Variants of a minibinder against the Hpt protein from Selenomonas

Target, the Selenomonas Hpt protein: MKEETCRAAGIDYAKGLERFMGNEALYLEFLSKFLYDGSFQEFWAGIEMGDISMAEKAIDTLKGTAANLSLVKLSALADAIGKELRSGKEVEKIRPLIYEVREIHEKVCDAIRQNG

Starting binder: SQKELADRLYPEIKLFVRFEIGLDTEEQKAAIYKLVKDFIAENPEATPSELLSEAVRKMGELLSQ

Folding the sequences together gives this model.
């Protein structure tokens, strides 16, 4: 993947390649599978429905998945949102984080599609 | 060590399983970790890259049953 694209999407490609034991083909395959991961969509649906338990569970899943693929910006945003939801903070007070995680998720997926 | 290698491979194999079948139960976590350990022991000359690749392939075969 292009270095500029990874930087813009918050993808630590070198760390991801290291986690995959230097197997770049396999790392790219796992990145492609991320396009079909539903945890962001489930998070978004939970927010829209006002189901905070659903949203919290989905964002925690997204955090873990992103960490394992070295999508470091996405993982950090998901972690921050999860902490705010667990603390009982009103969704409207964290709305900027919610829009930011959507933006970064789109950039990650676009970056993956460009290399796939 | 085999334990260190198992600890490095396990998270990615677990992620593969979740991608394929959407499940992430505690029973499956233990079964996945044991499978990773056994696979390492059965392939003492394989590189970490080969182990990861073959573990993903073998897990894919098991899940397709």
């Amino acid at each position: 993947m292009k270095e500029e694209t990874c930087r813009a999407a918050g993808i630590d490609y070198a760390k991801g390649l290291e986690r995959f034991m230097g197997n770049e083909a396999l790392y790219l395959e796992f990145l492609s599978k991320f396009l079909y991961d539903g945890s962001f969509q489930e998070f978004w649906a939970g927010i829209e429905m006002g189901d905070i338990s659903m949203a919290e569970k989905a964002i925690d899943t997204l955090k873990g998945t992103a960490a394992n693929l070295s999508l470091v910006k996405l993982s950090a945003l998901a972690d921050a949102i999860g902490k705010e939801l667990r603390s009982g903070k009103e969704v409207e007070k964290i709305r900027p984080l919610i829009y930011e995680v959507r933006e970064i998720h789109e950039k990650v997926c676009d970056a993956i599609r460009q290399n796939g | 060590s085999q334990k260190e290698l198992a600890d490095r491979l396990y998270p990615e194999i677990k992620l593969f399983v979740r991608f394929e079948i959407g499940l992430d139960t505690e029973e499956q976590k233990a079964a996945i970790y044991k499978l990773v350990k056994d696979f390492i022991a059965e392939n003492p000359e394989a590189t970490p890259s080969e182990l990861l690749s073959e573990a993903v392939r073998k897990m894919g075969e098991l899940l397709s049953q």

All structures here, and all verdicts on whether a substitution helps, harms or spares binding, come from computation rather than measurement.

Q: The first trial makes Arg18Tyr in helix 1 of the binder. What happens?

A: The substitution is predicted to diminish binding greatly, so the starting design remains the current lead. Arg18 forms a salt bridge with target Asp37, a hydrogen bond to Thr65 and a contact with Thr61. Tyrosine still meets Thr61 and hydrogen-bonds to Asp37, but gives up the charge pairing and the Thr65 bond, which may be costly in this design.

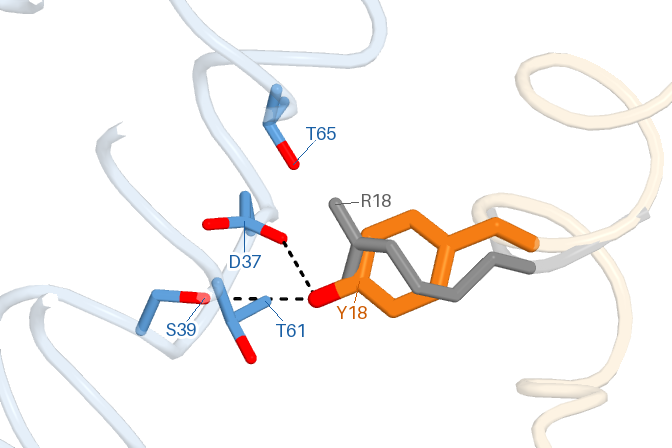
Arg18Tyr, with the old side chain gray, the new one orange, and target Asp37, Ser39, Thr61 and Thr65 blue. The close-ups each come from a single predicted structure, whose polar contacts are dashed; some don't hold up in repeat predictions, and the text doesn't count them.

Q: What does Asp24Pro do in the loop after the binder's first helix?

A: It is predicted to boost binding, and this variant becomes the current lead. Neither residue makes lasting contact with the target, and binder Val56 loses touch with target Leu26, so contacts do not explain the gain. Proline restricts the backbone and may steady the loop.

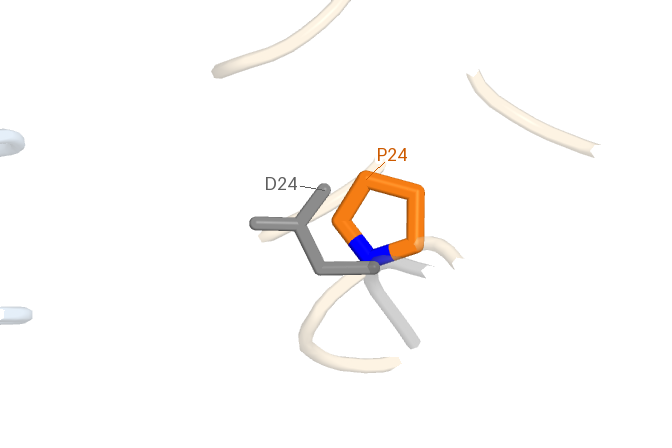
Asp24Pro, with no target residue near enough to draw.

Q: How does Leu52Lys, in binder helix 3, fare?

A: Predicted binding diminishes sharply, and leucine stays. Leu52 rests against target Phe20 and Leu26, whereas the lysine variant cannot be placed reliably on the target. A likely reason is the cost of burying a charge against hydrophobic side chains.

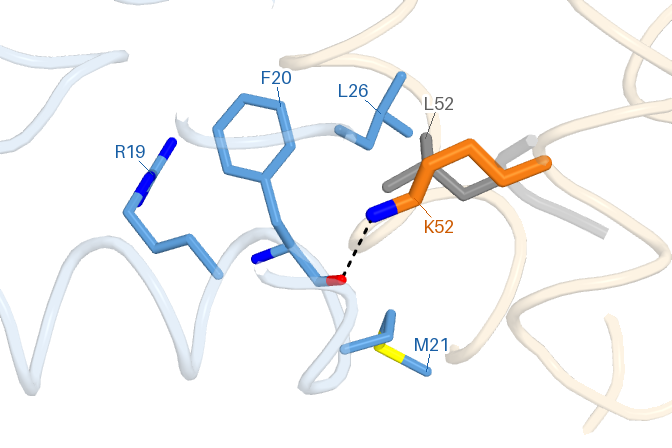
Leu52Lys, shown with target Arg19, Phe20, Met21 and Leu26.

Q: Glu12Ile replaces an acidic side chain in binder helix 1 with a hydrophobic one. What is the result?

A: A boost in binding is predicted, and Ile12 joins Pro24 in the current lead. Glu12 pairs with the charge of target Arg19 and lies against Phe20 and Asn68. Isoleucine instead contacts both Phe20 and Phe30. Nonpolar packing on these rings appears to be worth more than the salt bridge.

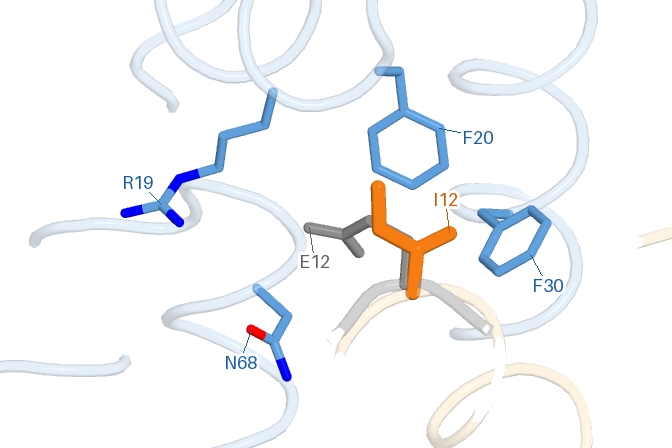
Glu12Ile among target Arg19, Phe20, Phe30 and Asn68.

Q: What follows from Phe16Val/Phe19Ala, both in binder helix 1?

A: The pair is predicted to diminish binding severely and is dropped. Phe16 touches target Phe30 and Lys33, while valine reaches only Phe30. Phe19 spans target Lys33, Phe34, Asp37 and Thr65, while alanine holds none of them. The salt bridge from binder Glu20 to Lys33 also disappears. The smaller side chains probably leave this surface poorly covered, though the trial cannot divide the blame.

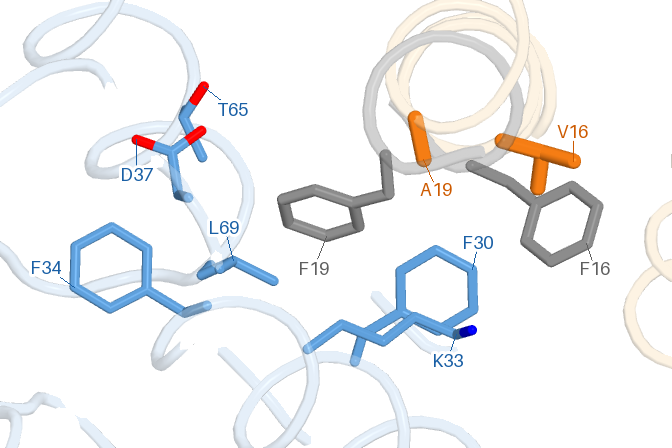
Phe16Val/Phe19Ala opposite target Phe30, Lys33, Phe34, Asp37, Thr65 and Leu69.

Q: Does Pro48Trp, in binder helix 3, change anything?

A: It is predicted to diminish binding, so proline is retained. Both residues contact target Met21, and the variant even adds contacts from binder Leu5 to Met21 and binder Phe19 to target Phe30. These do not account for the loss. Proline may simply suit this part of the helix better than a bulky ring.

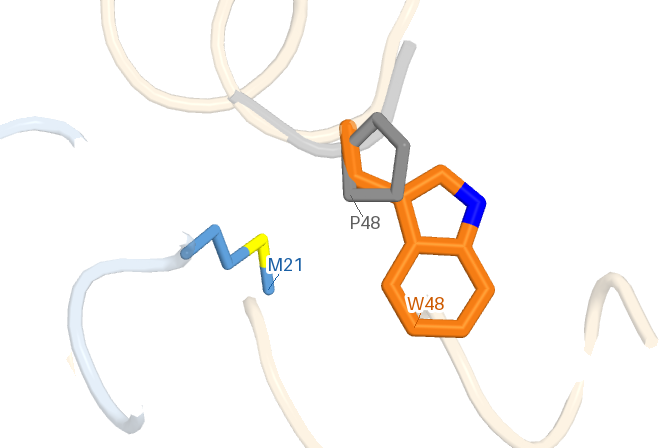
Pro48Trp beside target Met21.

Q: What is the effect of Leu52Trp in binder helix 3?

A: Binding is predicted to diminish greatly, and the current lead stands. Leucine's fit against target Phe20 and Leu26 gives way to a complex with no dependable arrangement. Tryptophan is largely hydrophobic, so avoiding charge seems insufficient here, and size or shape probably matters too.

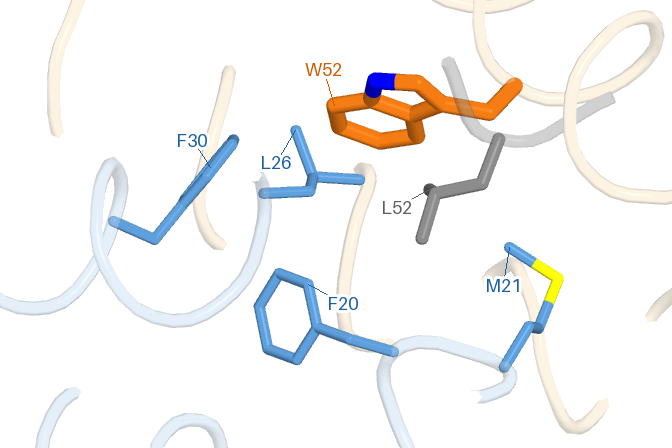
Leu52Trp, shown with target Phe20, Met21, Leu26 and Phe30.

Q: Pro11Lys puts a flexible, charged side chain into binder helix 1. How does it compare?

A: Predicted binding is about the same, and the substitution is not kept. Either residue only grazes target Asn68, which suggests a tolerant position at the rim. Some added packing elsewhere brings no clear benefit.

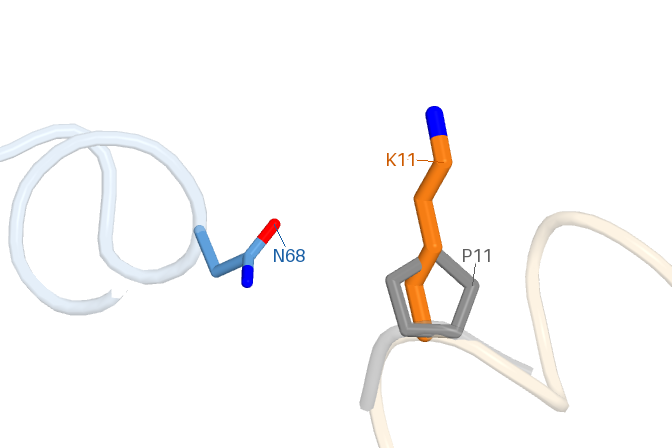
Pro11Lys near target Asn68.

Q: What about Leu15Gly, further along the same helix?

A: Glycine is predicted to diminish binding, so Leu15 remains. Leucine nestles against target Phe30, Thr65 and Leu69, whereas glycine merely brushes Asn68. A new backbone hydrogen bond between binder Pro11 and target Asn68 does not make up the difference. Lost hydrophobic packing is the likely cause, and glycine may also loosen the helix.

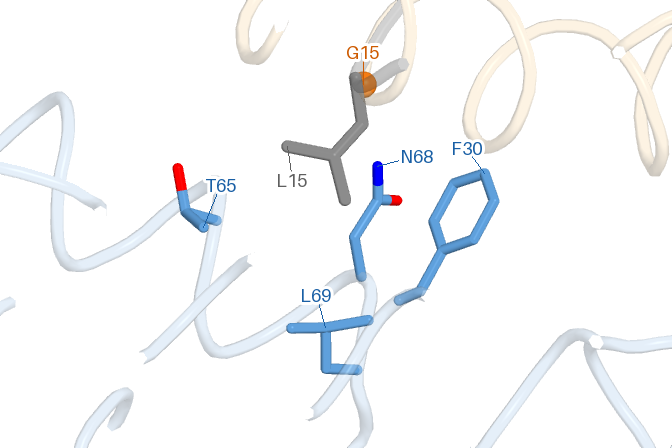
Leu15Gly facing target Phe30, Thr65, Asn68 and Leu69.

Q: How does the binder respond to Ala41Lys in helix 2?

A: Binding is predicted to hold steady, and the current lead keeps alanine. Neither side chain engages the target consistently, so the added charge probably sits in solvent.

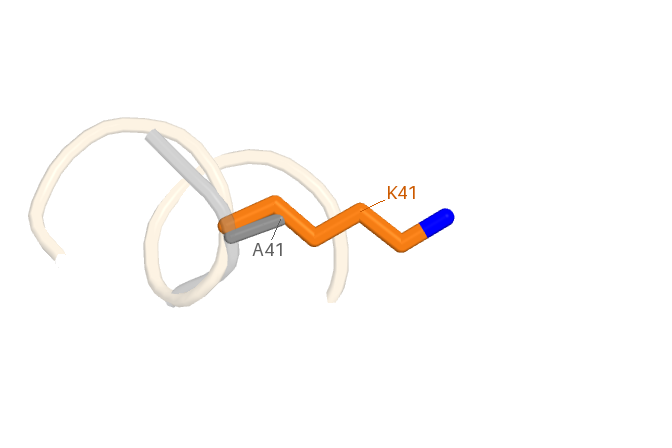
Ala41Lys, with no target residue within drawing range.

Q: What happens with Leu52Phe in binder helix 3?

A: This trial is predicted to diminish binding steeply and is set aside. Phenylalanine keeps leucine's contacts with target Phe20 and Leu26 and adds Met21, while binder Arg18 loses its hydrogen bond to target Thr65. The rigid ring may shift how the binder sits. Together with the lysine and tryptophan results, this suggests a site fitted to leucine's size and shape.

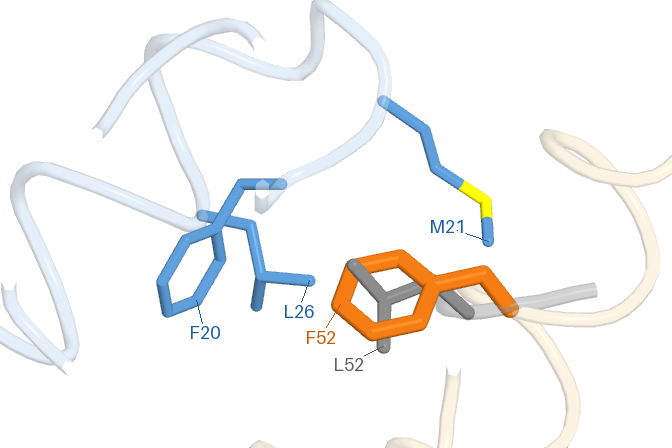
Leu52Phe against target Phe20, Met21 and Leu26.

Q: Arg8Phe exchanges a charge for a ring in binder helix 1. What comes of it?

A: Predicted binding is much diminished, so arginine stays. In the current lead, Arg8 lies along target Met21 and hydrogen-bonds to the backbone of Glu18. Phenylalanine preserves only the Met21 contact. Despite new packing elsewhere, binder Ser49 loses its hydrogen bond to target Asn23, and binder Phe16 parts from target Lys33. Arginine seems useful for combining a nonpolar stem with a polar tip.

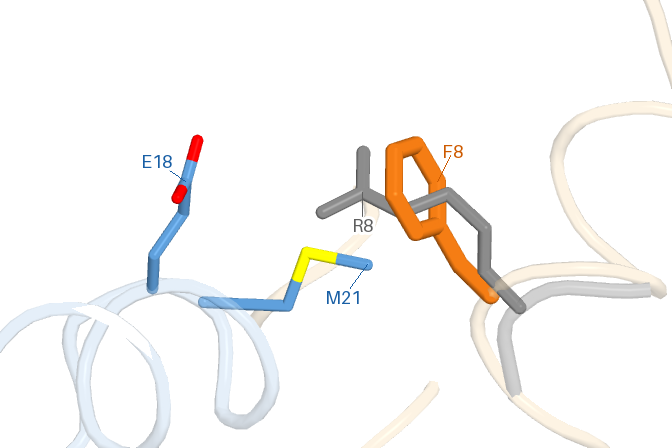
Arg8Phe next to target Glu18 and Met21.

Q: How does Phe19Ile, in binder helix 1, turn out?

A: It is predicted to diminish binding and is not carried forward. Phenylalanine reaches target Lys33, Phe34, Asp37 and Thr65, but isoleucine retains only Lys33. Although hydrophobic, the shorter, branched side chain apparently cannot cover the same surface.

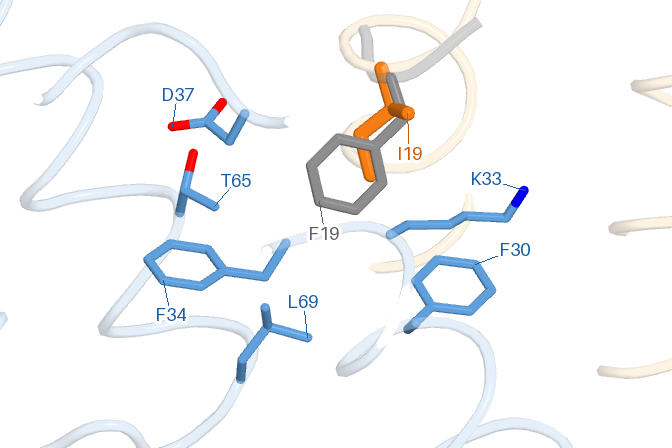
Phe19Ile with nearby target residues, including Lys33, Phe34, Asp37 and Thr65.

Q: What does Leu9Phe/Phe19Tyr do in binder helix 1?

A: The pair leaves predicted binding essentially unchanged, and neither substitution is adopted. Position 9 touches target Met21 with either side chain. Tyr19 keeps target Lys33 and Asp37 and gains a hydrogen bond to Asp37, but loses Phe34 and Thr65. The bond may offset the lost packing, or the two substitutions may offset each other.

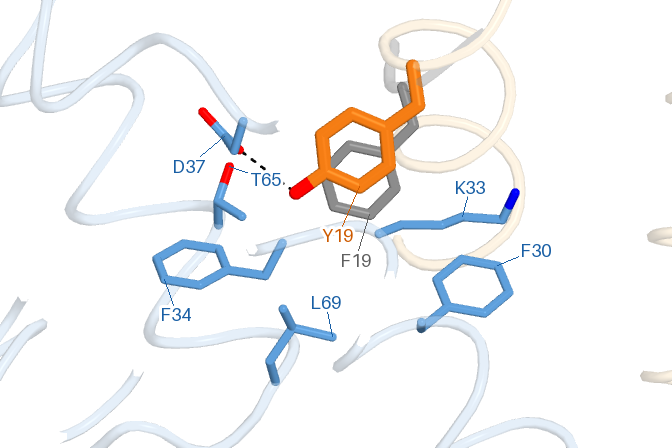
Phe19Tyr with target Phe30, Lys33, Phe34, Asp37, Thr65 and Leu69.

Q: Arg18Tyr/Phe39Val alters binder helices 1 and 2 together. What is the outcome?

A: The combination is predicted to boost binding, and both substitutions enter the current lead. Tyr18 trades arginine's salt bridge with target Asp37 and hydrogen bond to Thr65 for packing and a hydrogen bond at Asp37, while still touching Thr61. Binder Phe19 gains target Phe30 and loses Asp37. Position 39 has no persistent target contact before or after.

Arg18Tyr alone fares far worse in the starting design, and the contacts do not clearly explain the reversal. Val39 might adjust the binder's internal packing, but Ile12 and Pro24 are now present too, so no single substitution can take the credit.

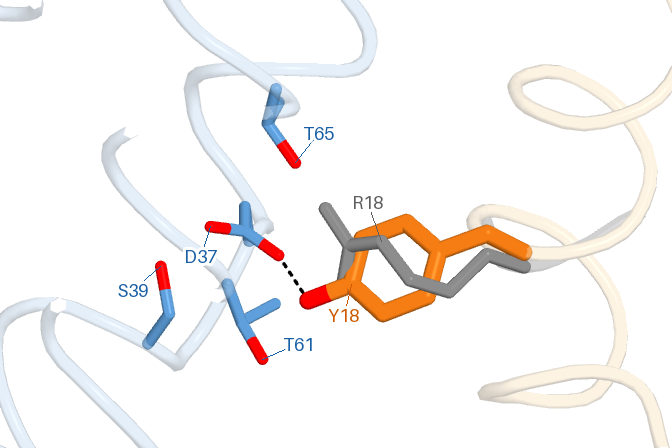
Arg18Tyr alongside target Asp37, Ser39, Thr61 and Thr65.

Q: What is the effect of Leu23Phe in the loop after binder helix 1?

A: Little change in binding is predicted, and leucine is kept. Leu23 only skims target Thr61, while phenylalanine settles against it. Extra contact at this edge seems to add little.

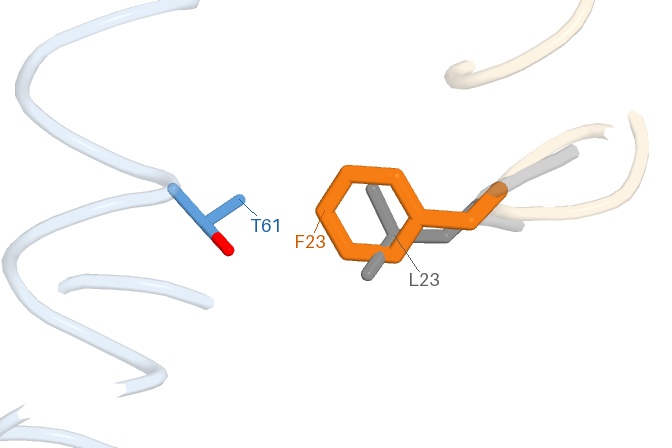
Leu23Phe near target Thr61.

The best design overall carries Glu12Ile/Arg18Tyr/Asp24Pro/Phe39Val. It is predicted to bind far better than the start, and its interface is modelled with confidence.

Final binder: SQKELADRLYPIIKLFVYFEIGLPTEEQKAAIYKLVKDVIAENPEATPSELLSEAVRKMGELLSQ

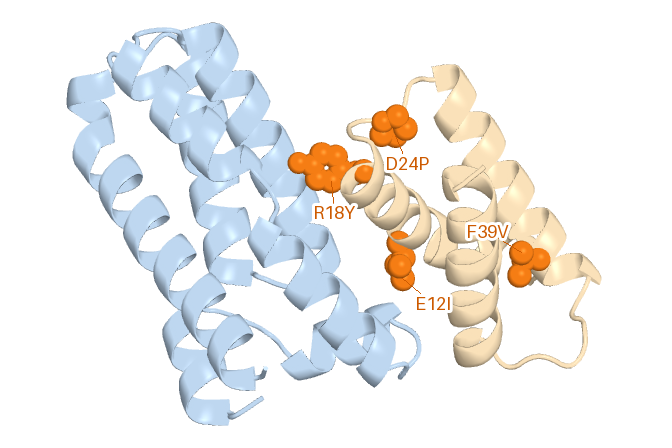
The final complex, with the target pale blue, the binder pale orange and the side chains that differ from the start as orange spheres.

For this target, the predictions favor a hydrophobic face built from binder helices 1 and 3. In helix 1, aliphatic Ile12 and Leu15 cover target Phe20, Phe30, Thr65 and Leu69. Binder Phe16 and an aromatic ring at position 19 extend that face toward target Lys33 and Phe34, although position 16 is never varied alone. In helix 3, Leu52 fits target Phe20 and Leu26 far better than any replacement tried, with binder Val56 alongside and Pro48 against target Met21.

Polar contacts border this face, from binder Glu20 to target Lys33 and from binder Ser49 and Ser53 to target Asn23. The predictions prefer arginine to phenylalanine at binder position 8 and proline to aspartate in the loop at 24, and they favor Tyr18 beside target Asp37 only in the design that also has Ile12, Pro24 and Val39. They argue against lysine or aromatic rings at 52, tryptophan at 48, glutamate at 12, glycine at 15 and smaller aliphatic side chains at 19.